Scientist: This site mixes positively charged arginines and lysines with exposed hydrophobic side chains, so a binder has to cover greasy surface without stranding charges away from water. The target is a reverse transcriptase zinc-binding domain-containing protein from Glycine subgen. Soja: MEGAAAVTQEDCFAKLWSIKVPSKIAIFAWRLIRDRLPTRHKLQRRQVQVADTSCPLCRVEEENAGHLFFHCSKIQPLWWEAMSWINLKGAAPLTPKMNFNQHMGLQVDGVRSNRWQCWWLALTWSIWKTRNSIVFSNASFDANKVFEDAIFILWTWLRNYEKGFTEHFNYWSSNIRQSFCTTRGLL

The starting design is a helical minibinder of 64 residues: MTREERIFQKIYNYLENALDDEDVEELKEDIKFGLGKGFSDEEVYEELTEELTEYLIFKKAVVE

In silico complex, binder last:
């Protein structure tokens, strides 16, 4: 009897390949977990002279992908709220790849794993889009907009790719917590 | 030329050779991922060109 296989780079990429999302999102997530997104820290490490390496959201800590997507004080509350939907607790792993592996391997009874996996992609994408709007378009950070945009884009993916999903957005979004749980639910 | 090489060259030429060697290697890997997942040549070209265009704009904006 063979023991549990160690997680490998191939297992991580195989999981990403199985998630039904648009091509833009899959390529984005691929680049995120490979630490290929052009954060200010990434550019500095690549010998680009960067005058200000601070996070454009909080403007306090260095902008690297782990900070921007998971540890930034402007971002952490979004994850805490979403994790409360499935009664998940714990500190976020240091890197995007470790965070991806943790959430994609989640095996919690009563949780719709495929929807949670898509949620991880929707929220990280929404964070990236808001960061880019701040950097390139002088937008202001709006946590509610980030969250609402992630909820909306998740809904579009469920409508397009999940068999049998026919919920109208306003009805579905008003009860978002229940979307991630089976009938045994998080109570 | 292979599909990968054609897409690479189209992106590289569109960006007017602004990519450095590390950018080039990352781009080649991203093209392989996109085609391996089954995306069309046009999807891979469009998405990576958009991302790299934003990257180059950001890179220029942070250089003094």
């Amino acid at each position: 009897m063979e023991g549990a296989a160690a997680v490998t780079q191939e297992d991580c990429f195989a999981k990403l390949w199985s998630i039904k999302v648009p091509s833009k999102i899959a390529i984005f997530a691929w680049r995120l977990i490979r630490d290929r997104l052009p954060t200010r820290h990434k550019l500095q490490r690549r010998q680009v002279q960067v005058a200000d390496t601070s996070c454009p959201l909080c403007r306090v800590e260095e902008e690297n992908a782990g900070h921007l997507f998971f540890h930034c004080s402007k971002i952490q509350p979004l994850w805490w709220e979403a994790m409360s939907w499935i009664n998940l607790k714990g500190a976020a792993p240091l890197t995007p790849k470790m965070n991806f592996n943790q959430h994609m391997g989640l095996q919690v009874d009563g949780v719709r794993s495929n929807r949670w996996q898509c949620w991880w992609l929707a929220l990280t994408w929404s964070i990236w889009k808001t960061r880019n709007s701040i950097v390139f378009s002088n937008a202001s950070f709006d946590a509610n907009k980030v969250f609402e945009d992630a909820i909306f884009i998740l809904w579009t993916w469920l409508r397009n790719y999940e068999k049998g999903f026919t919920e109208h957005f306003n009805y579905w979004s008003s009860n978002i917590r229940q979307s991630f749980c089976t009938t045994r639910g998080l109570l | 030329m292979t599909r990968e090489e054609r897409i690479f060259q189209k992106i590289y030429n569109y960006l007017e050779n602004a990519l450095d060697d590390e950018d080039v290697e990352e781009l080649k890997e991203d093209i392989k991922f996109g085609l391996g997942k089954g995306f069309s040549d046009e999807e891979v070209y469009e998405e990576l060109t958009e991302e790299l265009t934003e990257y180059l704009i950001f890179k220029k904006a942070v250089v003094e």

Colleague: Every structure and binding effect here is computed, not measured. The binder meets the target mainly through its second and third helices. Each mutant is built on the incumbent, the best design so far, and compared with it.

Scientist: Is the mutant with K37->F and E47->Q a weaker or stronger partner for the target?

Colleague: Weaker, the prediction says, so neither mutation stays. Binder K37 hydrogen-bonds to the backbone of target W17, while binder E47 rests against target K24 and I27. The mutant cannot be placed reliably. Phenylalanine cannot donate that hydrogen bond, which may matter, but either mutation could be responsible.

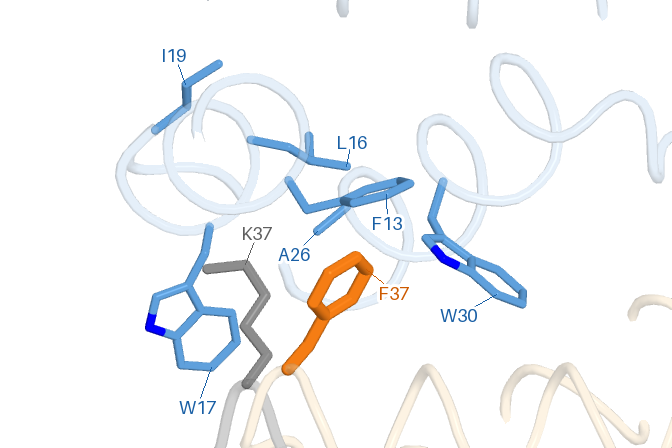
K37->F near target W17, I19 and A26, with the old side chain gray, the new one orange and target residues blue. These views use one predicted model apiece and draw its polar contacts as dashes; the text goes by what most predictions agree on, which may be fewer bonds.

Scientist: Is E22->K an upgrade?

Colleague: No, a large predicted downgrade. Binder E22, in helix 2, forms a salt bridge with target R46, and with lysine there no dependable binding arrangement emerges. The likely reason is that attraction becomes repulsion.

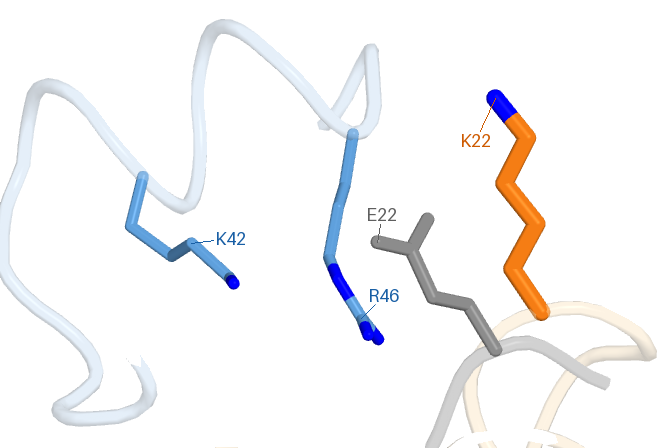
E22->K beside target K42 and R46.

Scientist: What happens to binding when the binder carries G36->D and F58->Y?

Colleague: It is predicted to stay level, so the incumbent remains. Binder position 36 makes no lasting contact either way. In helix 3, tyrosine keeps phenylalanine's contacts with target L43, V135 and F136, loses those with P38 and R131, and hydrogen-bonds to R40. The polar gain may offset the lost packing.

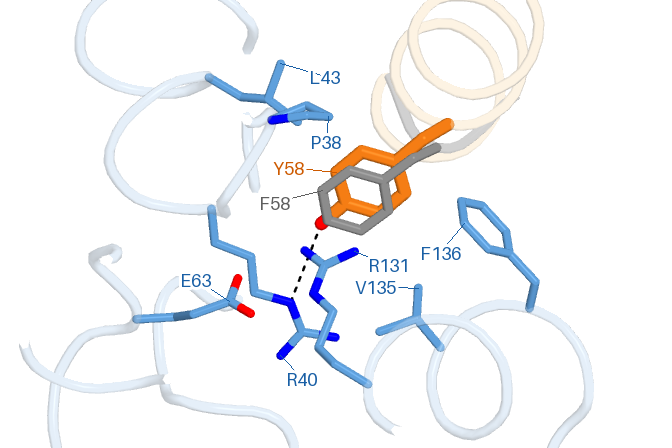
F58->Y among target P38, R40, L43, V135 and F136.

Scientist: Does the mutant with E22->R and L48->F outperform the incumbent?

Colleague: No, it is computed to underperform badly, with no trustworthy placement. A positive side chain again replaces the acid facing target R46. Binder L48 sits against target I27, where a ring might crowd, but the charge reversal could be enough.

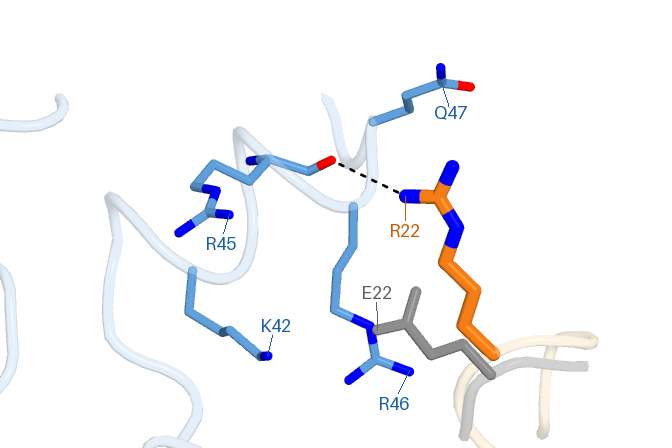
E22->R near target K42, R45 and R46.

Scientist: Do E22->V and E26->L make a weaker or stronger partner?

Colleague: Far weaker, it appears from the prediction, and the new contacts are uncertain. Binder E22 pairs with target R46, and binder E26 with target R36, K42 and R46. Hydrophobic replacements cannot form salt bridges, which suggests that removing these charges together is costly even without reversing them.

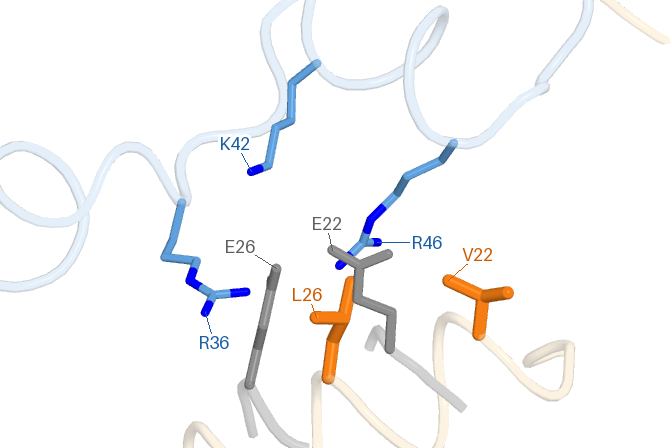
E22->V and E26->L facing target R36, K42 and R46.

Scientist: Is E47->D with E51->M an upgrade?

Colleague: Yes, a predicted upgrade, and it becomes the incumbent. In helix 3, the shorter D47 hydrogen-bonds to target S23 and the backbone of K24. Binder E51 only grazes target R31, W125 and W128, whereas methionine settles against target I27 and F28. Either the hydrogen bonds or the hydrophobic cover could explain the gain. Elsewhere, binder D30 gains a salt bridge to target R34, while binder E29 loses its bridges.

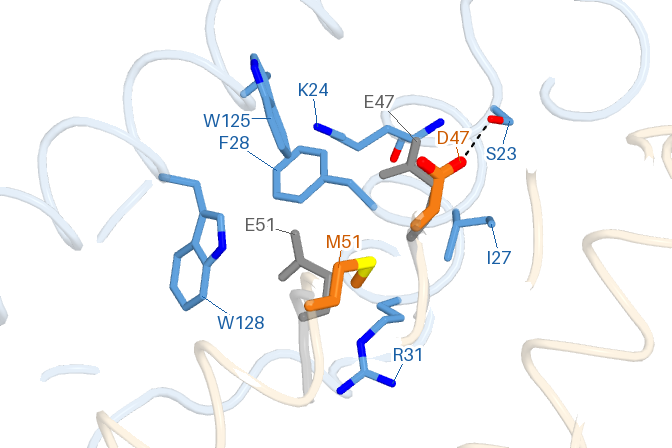
E47->D and E51->M with target S23, K24, I27 and F28.

Scientist: What happens to binding with D23->G and E26->S?

Colleague: It is expected to deteriorate sharply, and no convincing complex forms. In the incumbent, D23 pairs with target R46, and binder E26 with target R34 and R36. Both charges disappear, and glycine may also loosen helix 2.

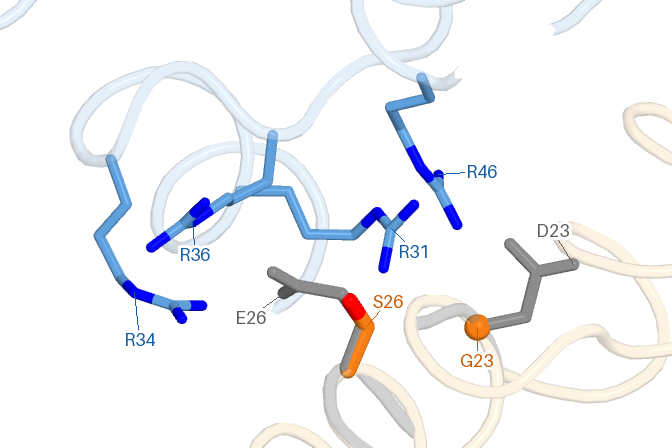
D23->G and E26->S, overlaid on the earlier design's pose, near target R34, R36 and R46.

Scientist: Does the mutant with D23->E and I57->L outperform the incumbent?

Colleague: Yes, by a wide predicted margin, and both mutations carry forward. Binder position 23 still pairs with target R46, and position 57 still touches target F136, so these contacts don't explain the size of the gain. Longer reach or leucine's greater preference for helices may help. Nearby salt bridges also shuffle: binder E26 gains target K42 and loses R36, and binder E29 regains target R34.

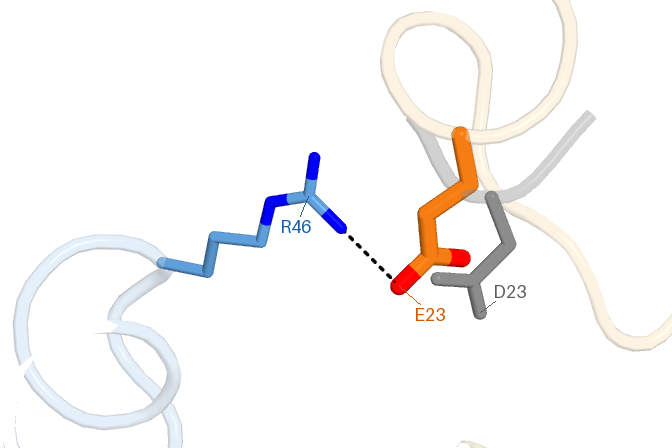
D23->E beside target R46.

Scientist: Is the mutant with E26->K and F33->M a weaker or stronger partner?

Colleague: Much weaker as modelled, with no settled position on the target. Lysine replaces an acid paired with target K42 and R46. Methionine replaces a ring nestled among target L16, W17, A26, I27 and W30. Repulsion, poorer packing or both may be at fault.

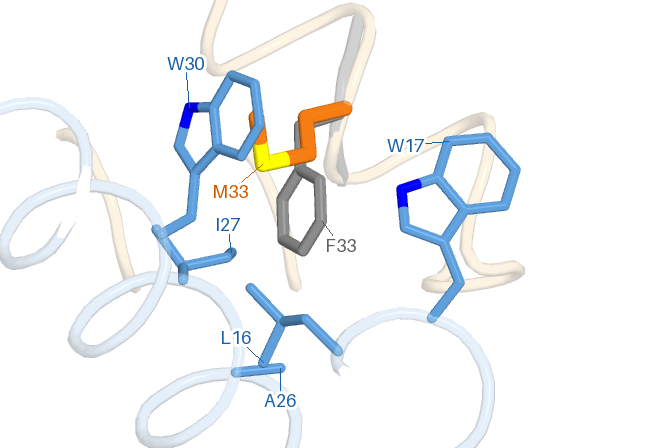
F33->M, overlaid on the earlier design's pose, among target L16, W17, A26, I27 and W30.

Scientist: Is F58->K an upgrade?

Colleague: No, a steep computed downgrade that leaves the complex unresolved. Binder F58 occupies a largely hydrophobic patch including target P38, W128, V135 and F136, beside R131. Lysine would put a positive charge there. Since tyrosine seems tolerated, the patch probably favors an aromatic ring.

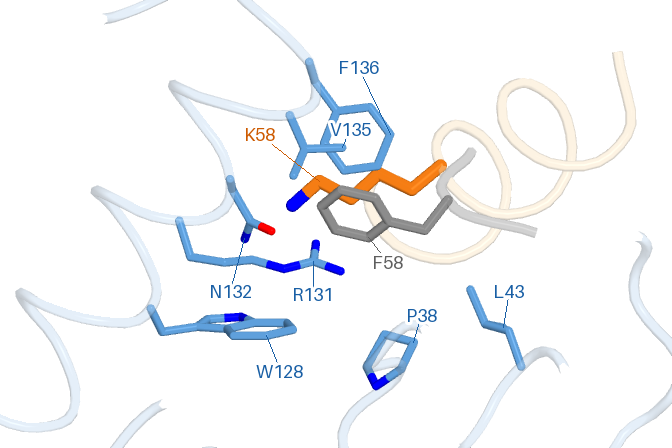
F58->K among target P38, W128, R131, V135 and F136.

Scientist: What happens to binding when the binder carries E43->L?

Colleague: Predicted binding deteriorates greatly, and the mutant finds no reliable fit. Binder E43, in helix 3, simply leans on target S23, which hardly explains so large an effect. Its charge or polarity may count for more than that contact.

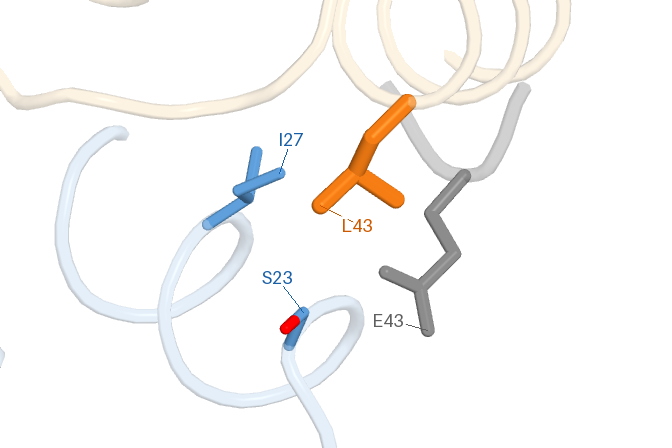
E43->L near target S23 and I27.

Scientist: Does the mutant with E54->M and A61->E outperform the incumbent?

Colleague: No, it is predicted to fall far short, and its contacts can't be read with confidence. Binder E54 hydrogen-bonds to target W128 and N132, a role that suits methionine poorly. Binder A61 only brushes target F136, but a charge near that ring could also hurt.

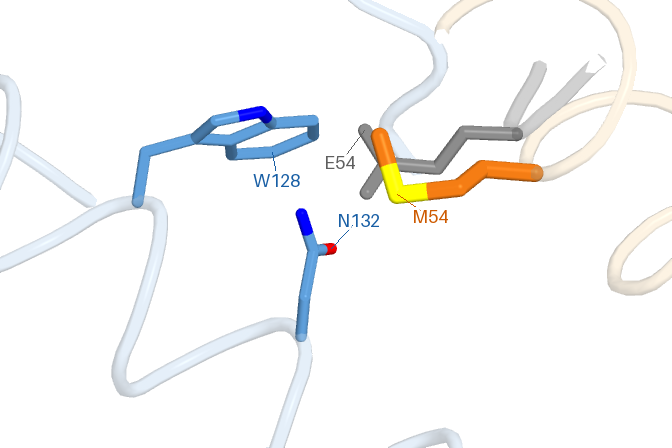
E54->M beside target W128 and N132.

Scientist: Do E26->W and V62->L make a weaker or stronger partner?

Colleague: Far weaker, by the computation, with no clear binding geometry. Tryptophan cannot keep binder E26's salt bridges to target K42 and R46. Binder V62 lies against target L43 and V50, where leucine is a milder change. I suspect the lost acid, though nothing isolates it.

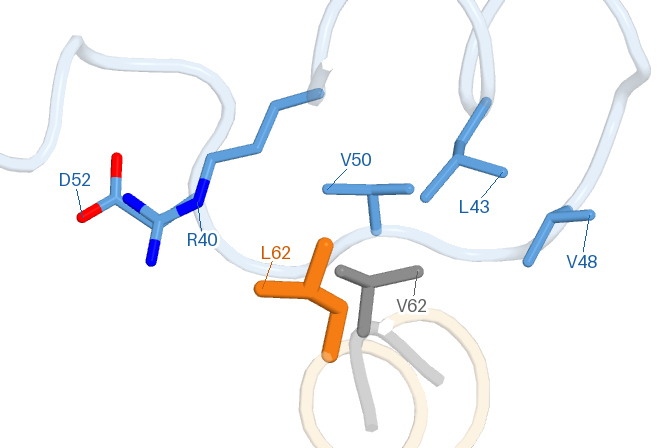
V62->L near target L43, V48 and V50.

Scientist: Is Y55->D an upgrade?

Colleague: Yes, a modelled upgrade, and the new incumbent. Binder Y55, in helix 3, lies against target P38 and L43 and hydrogen-bonds to R46. Aspartate keeps the P38 contact and forms a salt bridge with target R31. Binder M51 now touches that arginine too, and binder D20 pairs with target R46. Charge pairing seems worth more here than the ring's bulk.

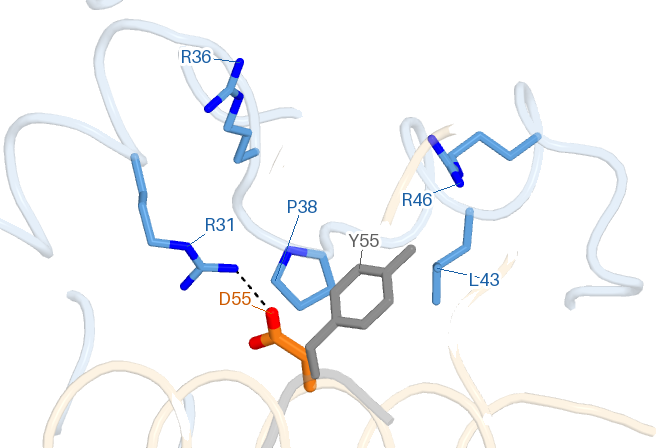
Y55->D among target R31, P38, L43 and R46.

Scientist: What happens to binding with E43->D?

Colleague: It is expected to stay level, so E43 is kept. Aspartate scarcely reaches target S23, and binder E54 loses a salt bridge to target K129. Set beside the leucine result, this suggests that an acidic or polar group matters more at position 43 than close packing.

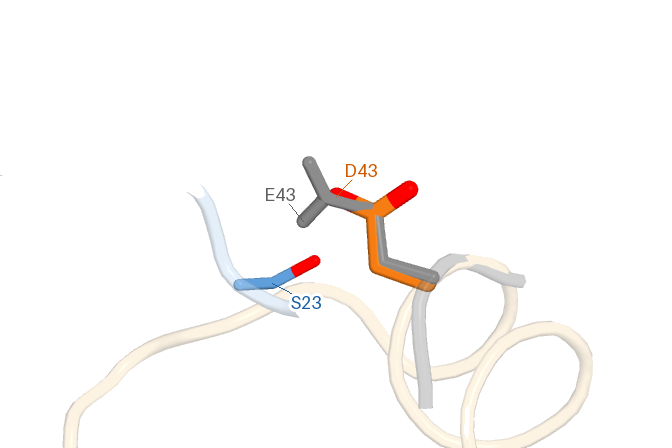
E43->D beside target S23.

Scientist: Which design comes out best overall?

Colleague: The one carrying D23->E, E47->D, E51->M, Y55->D and I57->L, which is predicted to bind far better than the start, with a confidently modelled interface: MTREERIFQKIYNYLENALDDEEVEELKEDIKFGLGKGFSDEEVYEDLTEMLTEDLLFKKAVVE

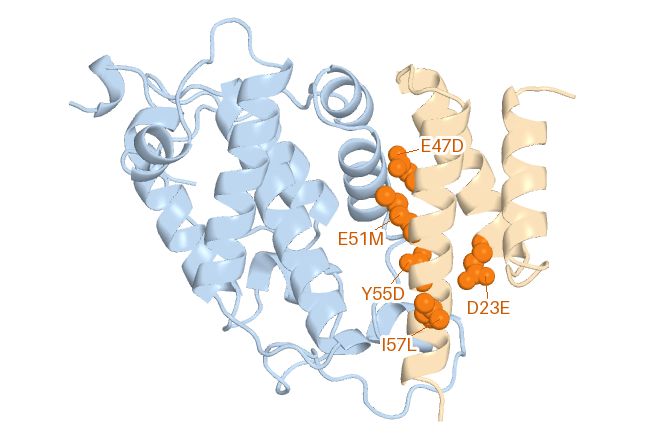
The final complex, with the target pale blue, the binder pale orange and side chains that differ from the start as orange spheres.

Scientist: So what does this target want from a binder?

Colleague: The predictions favor acids arranged around hydrophobic anchors. Binder D20, E22 and E23 gather at target R46, while binder E26, E29 and D30 meet the group of target R31, R34, R36 and K42. On helix 3, binder E50, E54 and D55 pair with target K24, K129 and R31, respectively. Single mutations support acids at binder positions 22, 43 and 55. The case for 23, 26 and 54 rests on paired mutations, and for 20, 29, 30 and 50 on contacts alone.

For anchors, they favor an aromatic ring at binder position 58, against target V135 and F136, and probably another at binder position 33, against target W17 and W30. Binder L48 and M51 cover target I27, and binder L57 meets target F136. Binder K37 and the short D47 add hydrogen bonds to the target's backbone.

They disfavor positive charge at binder positions 22 and 58, and probably 26, as well as leucine at 43 and stripping acids from helix 2. Hydrophobic side chains seem to pay where they meet nonpolar surface, and to cost where they displace a well-paired acid.